# Tracing mutations in a minibinder against HycI

The target is hydrogenase maturation peptidase HycI from unclassified Candidatus Bathyarchaeota.

Target sequence: MMDSSLELHDQLYAWLKGCQRLVVIGIGNPLRGDDAIGLKVIQKLSRKIPENVRLLECGVIPENYFSKIEEFKPTHVLMIDAAHLNGEAGASRLISIEEIAGTALSTHTLPLSFLAEIIKQNIGADVKLLGIQPESVEFKEGLSPKLQEASRKIADLVMKVIKESFQDTASNEIRAKRFSC

Starting minibinder: MRARDLRGRDELRRAFRDLVRRVREMGVDPDAPDFDALDIDDPEELFIALFRFFRIVFTQEIRQGLDLEPELLRLFRRPFRRLRVYKEALRAQ

Modelled complex:
Amino acid sequence: MMDSSLELHDQLYAWLKGCQRLVVIGIGNPLRGDDAIGLKVIQKLSRKIPENVRLLECGVIPENYFSKIEEFKPTHVLMIDAAHLNGEAGASRLISIEEIAGTALSTHTLPLSFLAEIIKQNIGADVKLLGIQPESVEFKEGLSPKLQEASRKIADLVMKVIKESFQDTASNEIRAKRFSC
Amino acid sequence: MRARDLRGRDELRRAFRDLVRRVREMGVDPDAPDFDALDIDDPEELFIALFRFFRIVFTQEIRQGLDLEPELLRLFRRPFRRLRVYKEALRAQ
Repeated sequence: MMDSSLELHDQLYAWLKGCQRLVVIGIGNPLRGDDAIGLKVIQKLSRKIPENVRLLECGVIPENYFSKIEEFKPTHVLMIDAAHLNGEAGASRLISIEEIAGTALSTHTLPLSFLAEIIKQNIGADVKLLGIQPESVEFKEGLSPKLQEASRKIADLVMKVIKESFQDTASNEIRAKRFSC
Repeated sequence: MRARDLRGRDELRRAFRDLVRRVREMGVDPDAPDFDALDIDDPEELFIALFRFFRIVFTQEIRQGLDLEPELLRLFRRPFRRLRVYKEALRAQ
């Protein structure tokens, strides 16, 4: 458990090294149990988000937000969604574009592999999926207890990496401004 | 209306018609959107329609067991690129 969290942290940190502008999109169906996990993580991130990070709660139709993603001019796009990882409930993994088709959960109306490719080709952003293993996607509102806890841990981890990634950038910008003045 | 705007519109409409024709040639018989009825000056509506069309085609491809996702991705690249170029040209006006 701690090893899995450290592994995700390191993967996210390495991927976001050099990131200038990040869009994070939450994907899922709030009426299908743990399929809401991407939405719940996004909702927990919104407390204190840096200005160069944009959060989009896309629900089941992330394609409708393509223009909002493009307008932000991101260098990186992180998708958060339920995924079949063949692991325990709440397990998470950072998934490259090439692997999305084999791991993404087909609980929404558009294959995420297609959306990721269109974002890469048309916006030029580096795209990855943070996949989270569900316990149940039955027709019901609310996350399972395991996914409720996972949503808090993952949101805290993602926020920590975001702050670490943009803290270094902000320090460099502040230092440069003081020398220019 | 400028001549460059008319050419961009014609090229985009042709790309959409070609997309529908090529999808049908692959053996997928989708319920395609009426791209000619869409507001050509609203790129967001056009992107949504292209994404919706891909979803319809992909769903039908699964039902038919054709395993054409790589081919579908390649086929849809050109219309999406044409639409992006057209949107950029509209913004420049």

All structures and binding effects here are computational predictions, not experimental measurements.

## Trial 1: F76M and K87E

F76M and K87E reduce predicted binding relative to the starting design, our first incumbent. In the binder's third helix, Phe76 rests against target Phe114, and Lys87 forms a salt bridge with target Glu70. The variant cannot be placed reliably, but removing an aromatic ring and setting acid against acid are both plausible costs.

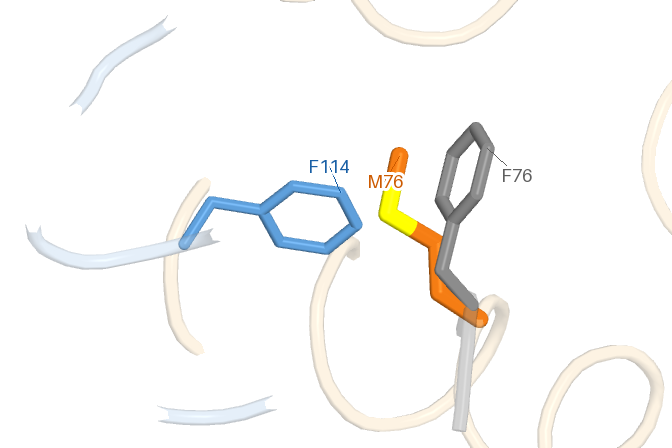
F76M near target Phe114, overlaid on the earlier pose, with the old side chain gray, the new one orange and target residues blue. Dashes in these pictures mark polar contacts in a single prediction; the text counts only contacts that most of the models share.

## Trial 2: R55Y and F80H

With R55Y and F80H, the design scores below the incumbent in the model. Binder Arg55, in helix 2, pairs with target Glu63, while binder Phe80, in helix 3, lies against target Phe114 and Ile118. No dependable binding geometry emerges. Tyrosine cannot supply the positive charge, and histidine may be too polar for those hydrophobic neighbors.

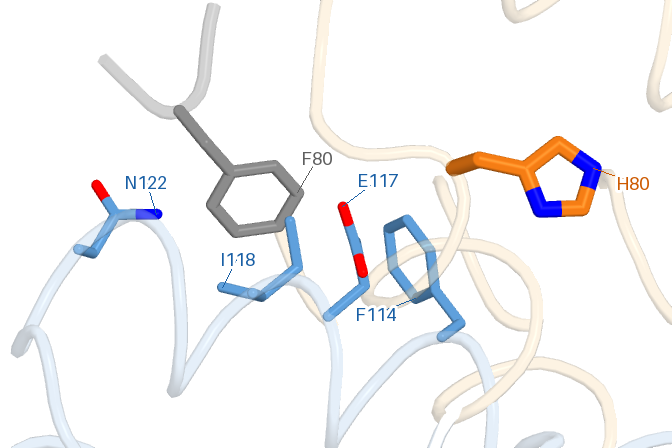
F80H overlaid on the earlier pose, with target Phe114, Glu117, Ile118 and Asn122.

## Trial 3: F80L and R84E

The pair F80L and R84E is expected to hurt binding. Leucine keeps binder position 80 hydrophobic but gives up the broad ring. One turn along, glutamate reverses the charge of binder Arg84, which touches target Asn122. The model finds no convincing placement, and either mutation could be responsible.

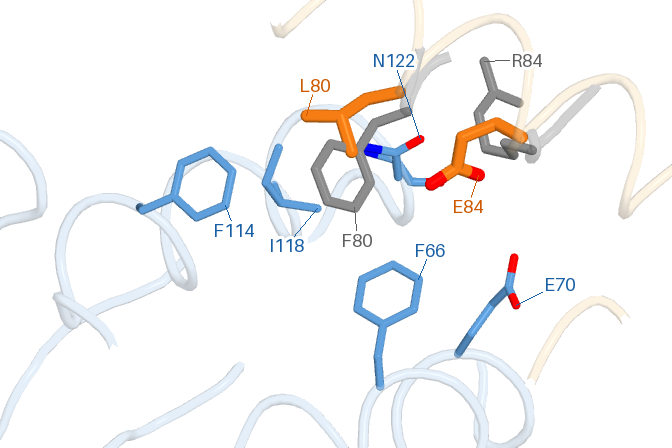
F80L and R84E overlaid on the earlier pose, with target Phe66, Glu70, Phe114, Ile118 and Asn122.

## Trial 4: R55E and F58I

Predicted affinity decreases with R55E and F58I, both in helix 2. The first turns the partner of target Glu63 into a like charge, and the second replaces the ring against target Pro111 with a branched chain. Repulsion is a reasonable suspect, though the complex is too uncertain to show it.

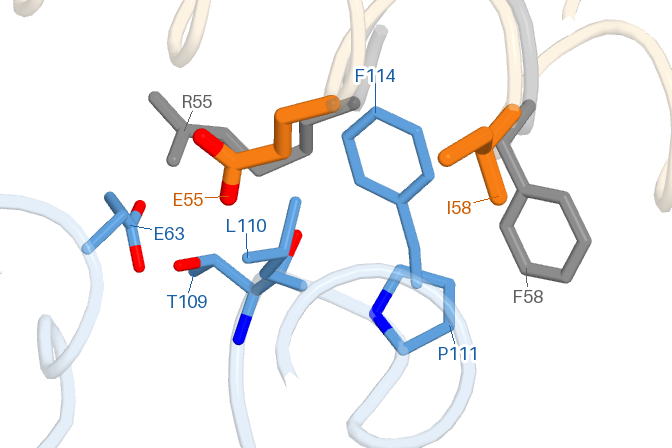
R55E and F58I overlaid on the earlier pose, with target Glu63, Thr109, Leu110, Pro111 and Phe114.

## Trial 5: F58L, F80T and R81K

Combining F58L, F80T and R81K makes the design less likely to bind, by the model. Again the docking is unreliable. The binder loses the rings facing target Pro111 and the Phe114/Ile118 patch, and small, polar threonine probably covers that patch poorly. Binder Arg81 has no persistent target contact to lose.

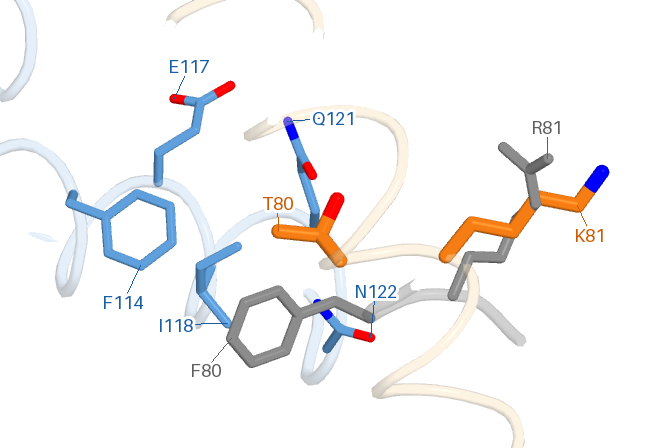
F80T and R81K overlaid on the earlier pose, with target Phe114, Glu117, Ile118, Gln121 and Asn122.

## Trial 6: F58H, I62V and R84K

F58H, I62V and R84K improve predicted binding, and this variant becomes the incumbent. Binder His58 preserves the contact with target Pro111, perhaps because it offers a flat ring, unlike isoleucine or leucine. Binder Lys84 stays positive and still meets target Asn122, while position 62 makes no lasting contact either way. Binder Arg77 gains a backbone hydrogen bond with target Gln121. No single mutation can take the credit.

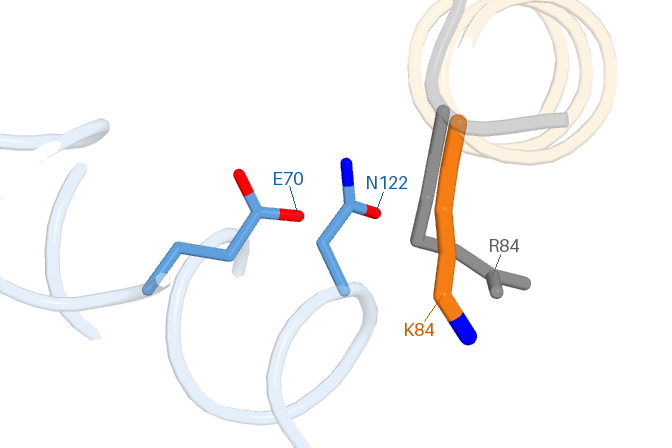
R84K with target Glu70 and Asn122.

## Trial 7: F51W, R55F and R77Q

Predicted affinity decreases sharply under F51W, R55F and R77Q. Binder Phe51, in helix 2, nestles among target Glu63, Phe66, Leu110, Phe114, Leu115 and Ile118, where tryptophan may be too bulky. The arginine replacements remove salt bridges to target Glu63 and Glu117. With no trustworthy pose for the variant, these costs remain inferences.

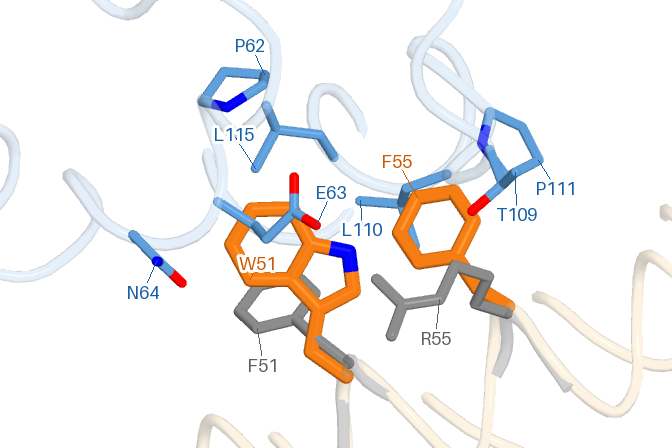
F51W and R55F overlaid on the earlier pose, with target Pro62, Glu63, Asn64, Thr109, Leu110, Pro111 and Leu115.

## Trial 8: D18N and E44D

D18N and E44D greatly improve predicted binding, giving a new incumbent. Binder position 18, in helix 1, has no stable target contact before or after. In helix 2, Glu44 hydrogen-bonds to target Ser67, whereas the shorter Asp44 only grazes it.

The binder also shifts: its Phe47 gains target Ile118, Ile48 reaches target Asn64, and Phe51 trades target Phe66 for Pro111. Binder Arg55 stops leaning on target Thr109, and binder Glu69 loses its hydrogen bond to target Ser113. The new seating may outweigh these losses, but the contacts do not reveal which mutation drives it.

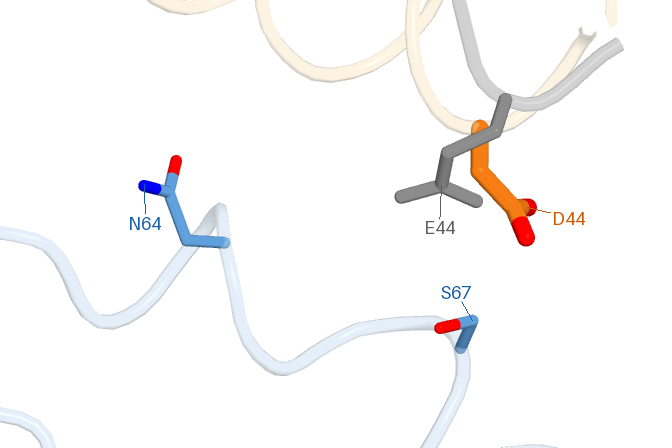
E44D with target Asn64 and Ser67.

## Trial 9: F51M and L73M

Introducing F51M and L73M puts the design far below the incumbent in predicted binding. Binder Met51 keeps target Glu63 but exchanges Pro111, Leu115 and Ile118 for Leu110 and Phe114. In helix 3, Met73 keeps target Phe114 but leaves Leu110 for Ser113 and Glu117. Binder His58 and Glu69 also lose target Leu110, and binder Ile48 loses Asn64. Flexible methionines may fit this surface less snugly than the originals.

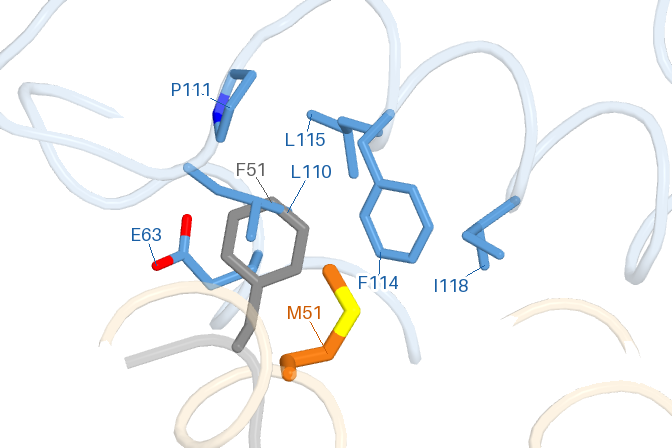
F51M with target Glu63, Leu110, Pro111, Phe114, Leu115 and Ile118.

## Trial 10: E69R and F80M

Predicted binding is reduced by E69R and F80M, both in helix 3. Binder Arg69 retains target Leu110, adds Ala104 and hydrogen-bonds to the Thr103 backbone. Binder Met80 touches target Phe114 and Ile118, as phenylalanine does. Binder Asp44 and Arg52 even gain hydrogen bonds to target Ser67 and Asn64, respectively. The contacts leave the decline unexplained, although every variant lacking Phe80 has fallen short.

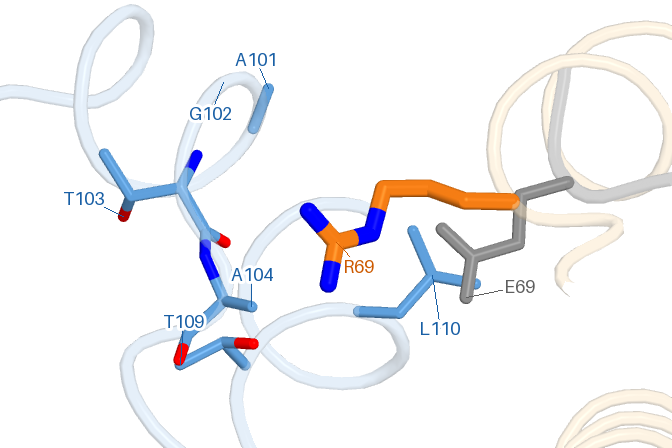
E69R with target Ala101, Gly102, Thr103, Ala104, Thr109 and Leu110.

## Trial 11: F47W and F54L

By the model, F47W and F54L leave the design less likely to bind. Both sit in helix 2. The larger Trp47 keeps target Phe66 but swaps Glu63 and Ile118 for Ser67, while the smaller Leu54 holds target Leu110 and Phe114 but loses Pro111. The binder moves, separating its Phe51 from target Pro111 and bringing its Asp44 near the like charge of target Glu71. Hydrophobicity alone seems insufficient without matching shape.

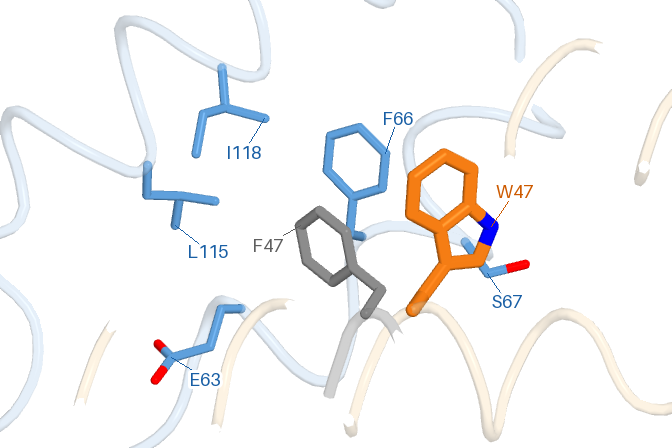
F47W with target Glu63, Phe66, Ser67, Leu115 and Ile118.

## Trial 12: F47S and F54W

F47S and F54W are expected to hurt binding badly. The size changes now run the other way. Binder Ser47 merely brushes target Phe66, giving up Glu63 and Ile118, and binder Trp54 retains only target Phe114. As in the previous trial, binder Phe51 loses target Pro111, and binder His58 and Glu69 lose Leu110. Phenylalanine may be the best-fitting size at both sites, though neither is tested alone.

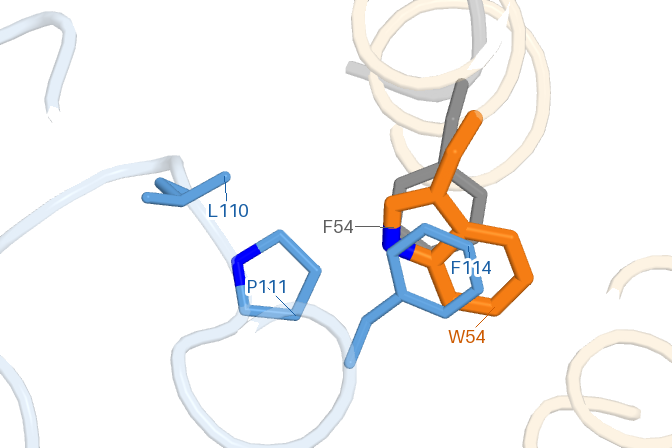
F54W with target Leu110, Pro111 and Phe114.

## Trial 13: D5S and R74D

Predicted affinity increases with D5S and R74D, and both carry forward into the new incumbent. Neither binder position, 5 in helix 1 or 74 in helix 3, holds a consistent target contact before or after. Any benefit is presumably indirect, perhaps through the binder's own fold or charge distribution.

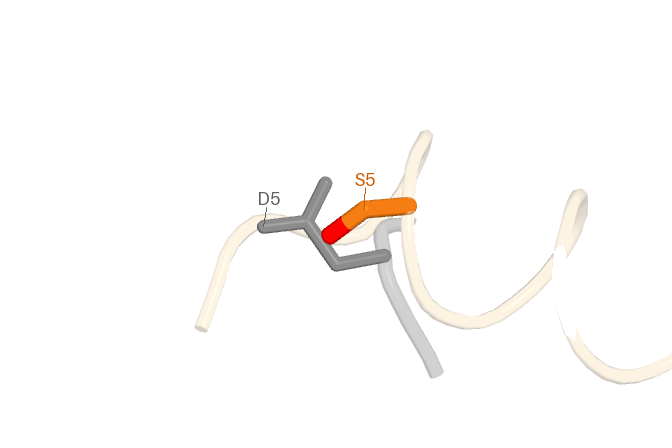
D5S, with no target residue close enough to be drawn.

## Trial 14: E45T, I48V and R78E

After E45T, I48V and R78E, predicted binding is essentially unchanged, so the incumbent stays. Binder Val48, in helix 2, still reaches target Asn64 despite being smaller, and positions 45 and 78 form no regular target contacts. Binder Arg55 loses a hydrogen bond to the backbone of target Val60, with no evident net cost.

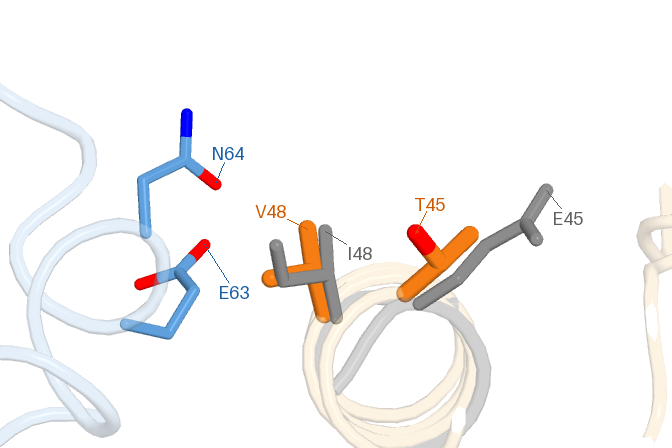
I48V and E45T with target Glu63 and Asn64.

## Trial 15: E69Y and K87S

The variant carrying E69Y and K87S scores below the incumbent in predicted binding. Binder Tyr69 leaves target Leu110 for Pro111 and Phe114, hydrogen-bonding to Ser113 and the Phe114 backbone. Binder Ser87 cannot maintain the salt bridge to target Glu70. The pose changes too: binder Phe47 loses target Ile118, and binder Phe51 exchanges target Pro111 for Phe66 and Phe114. The lost bridge or altered seating may outweigh the tyrosine's gains.

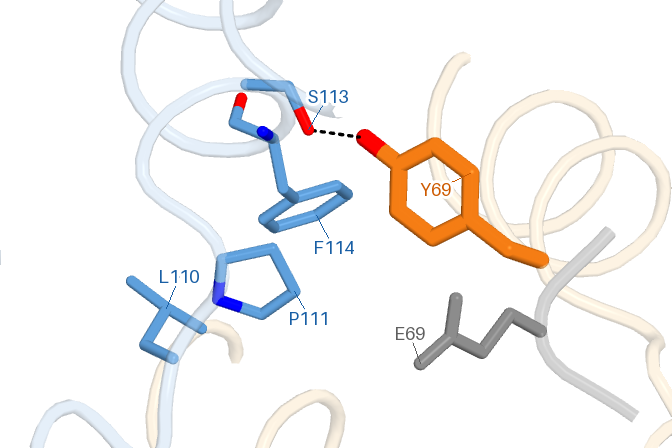
E69Y with target Leu110, Pro111, Ser113 and Phe114.

## The resulting design

The best design overall comes from trial 13 and carries D5S, D18N, E44D, F58H, I62V, R74D and R84K. Its predicted binding is far better than the start's, and its interface is confidently modelled.

Final minibinder: MRARSLRGRDELRRAFRNLVRRVREMGVDPDAPDFDALDIDDPDELFIALFRFFRIVHTQEVRQGLDLEPELLDLFRRPFRRLKVYKEALRAQ

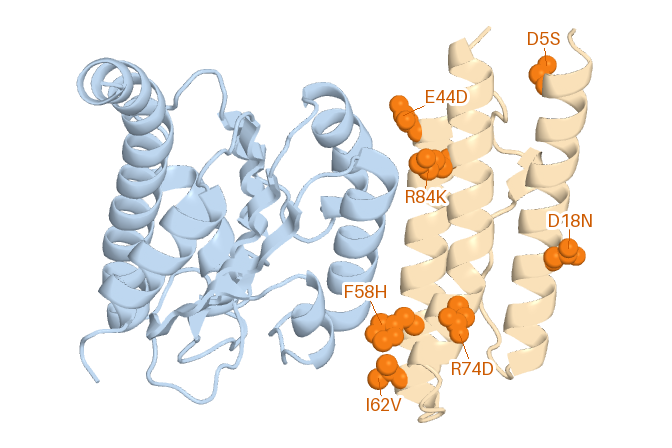
The whole final complex, with the target pale blue, the binder pale orange and side chains that differ from the start as orange spheres.

## What HycI wants from a binder

The predictions favor a closely fitted hydrophobic face on helices 2 and 3, covering target Phe66, Leu110, Pro111, Phe114, Leu115 and Ile118. That face uses phenylalanine at binder positions 47, 51, 54, 76 and 80, leucine at 73, and histidine at 58.

Around it, they favor positive side chains facing target acids: binder Arg55 for Glu63, Arg77 for Glu117, and Lys87 and Arg91 for Glu70. The best design also places a short Asp44 by target Ser67, Lys84 by target Asn122 and Glu69 by target Leu110. Binder position 48 appears to accept isoleucine or valine.

The predictions argue against resizing the core phenylalanines, substituting methionines there, or neutralizing or reversing the salt-bridge charges. Extra hydrogen bonds do not guarantee a predicted gain. Because every trial combines mutations, these preferences are firmer as a pattern than at any single position.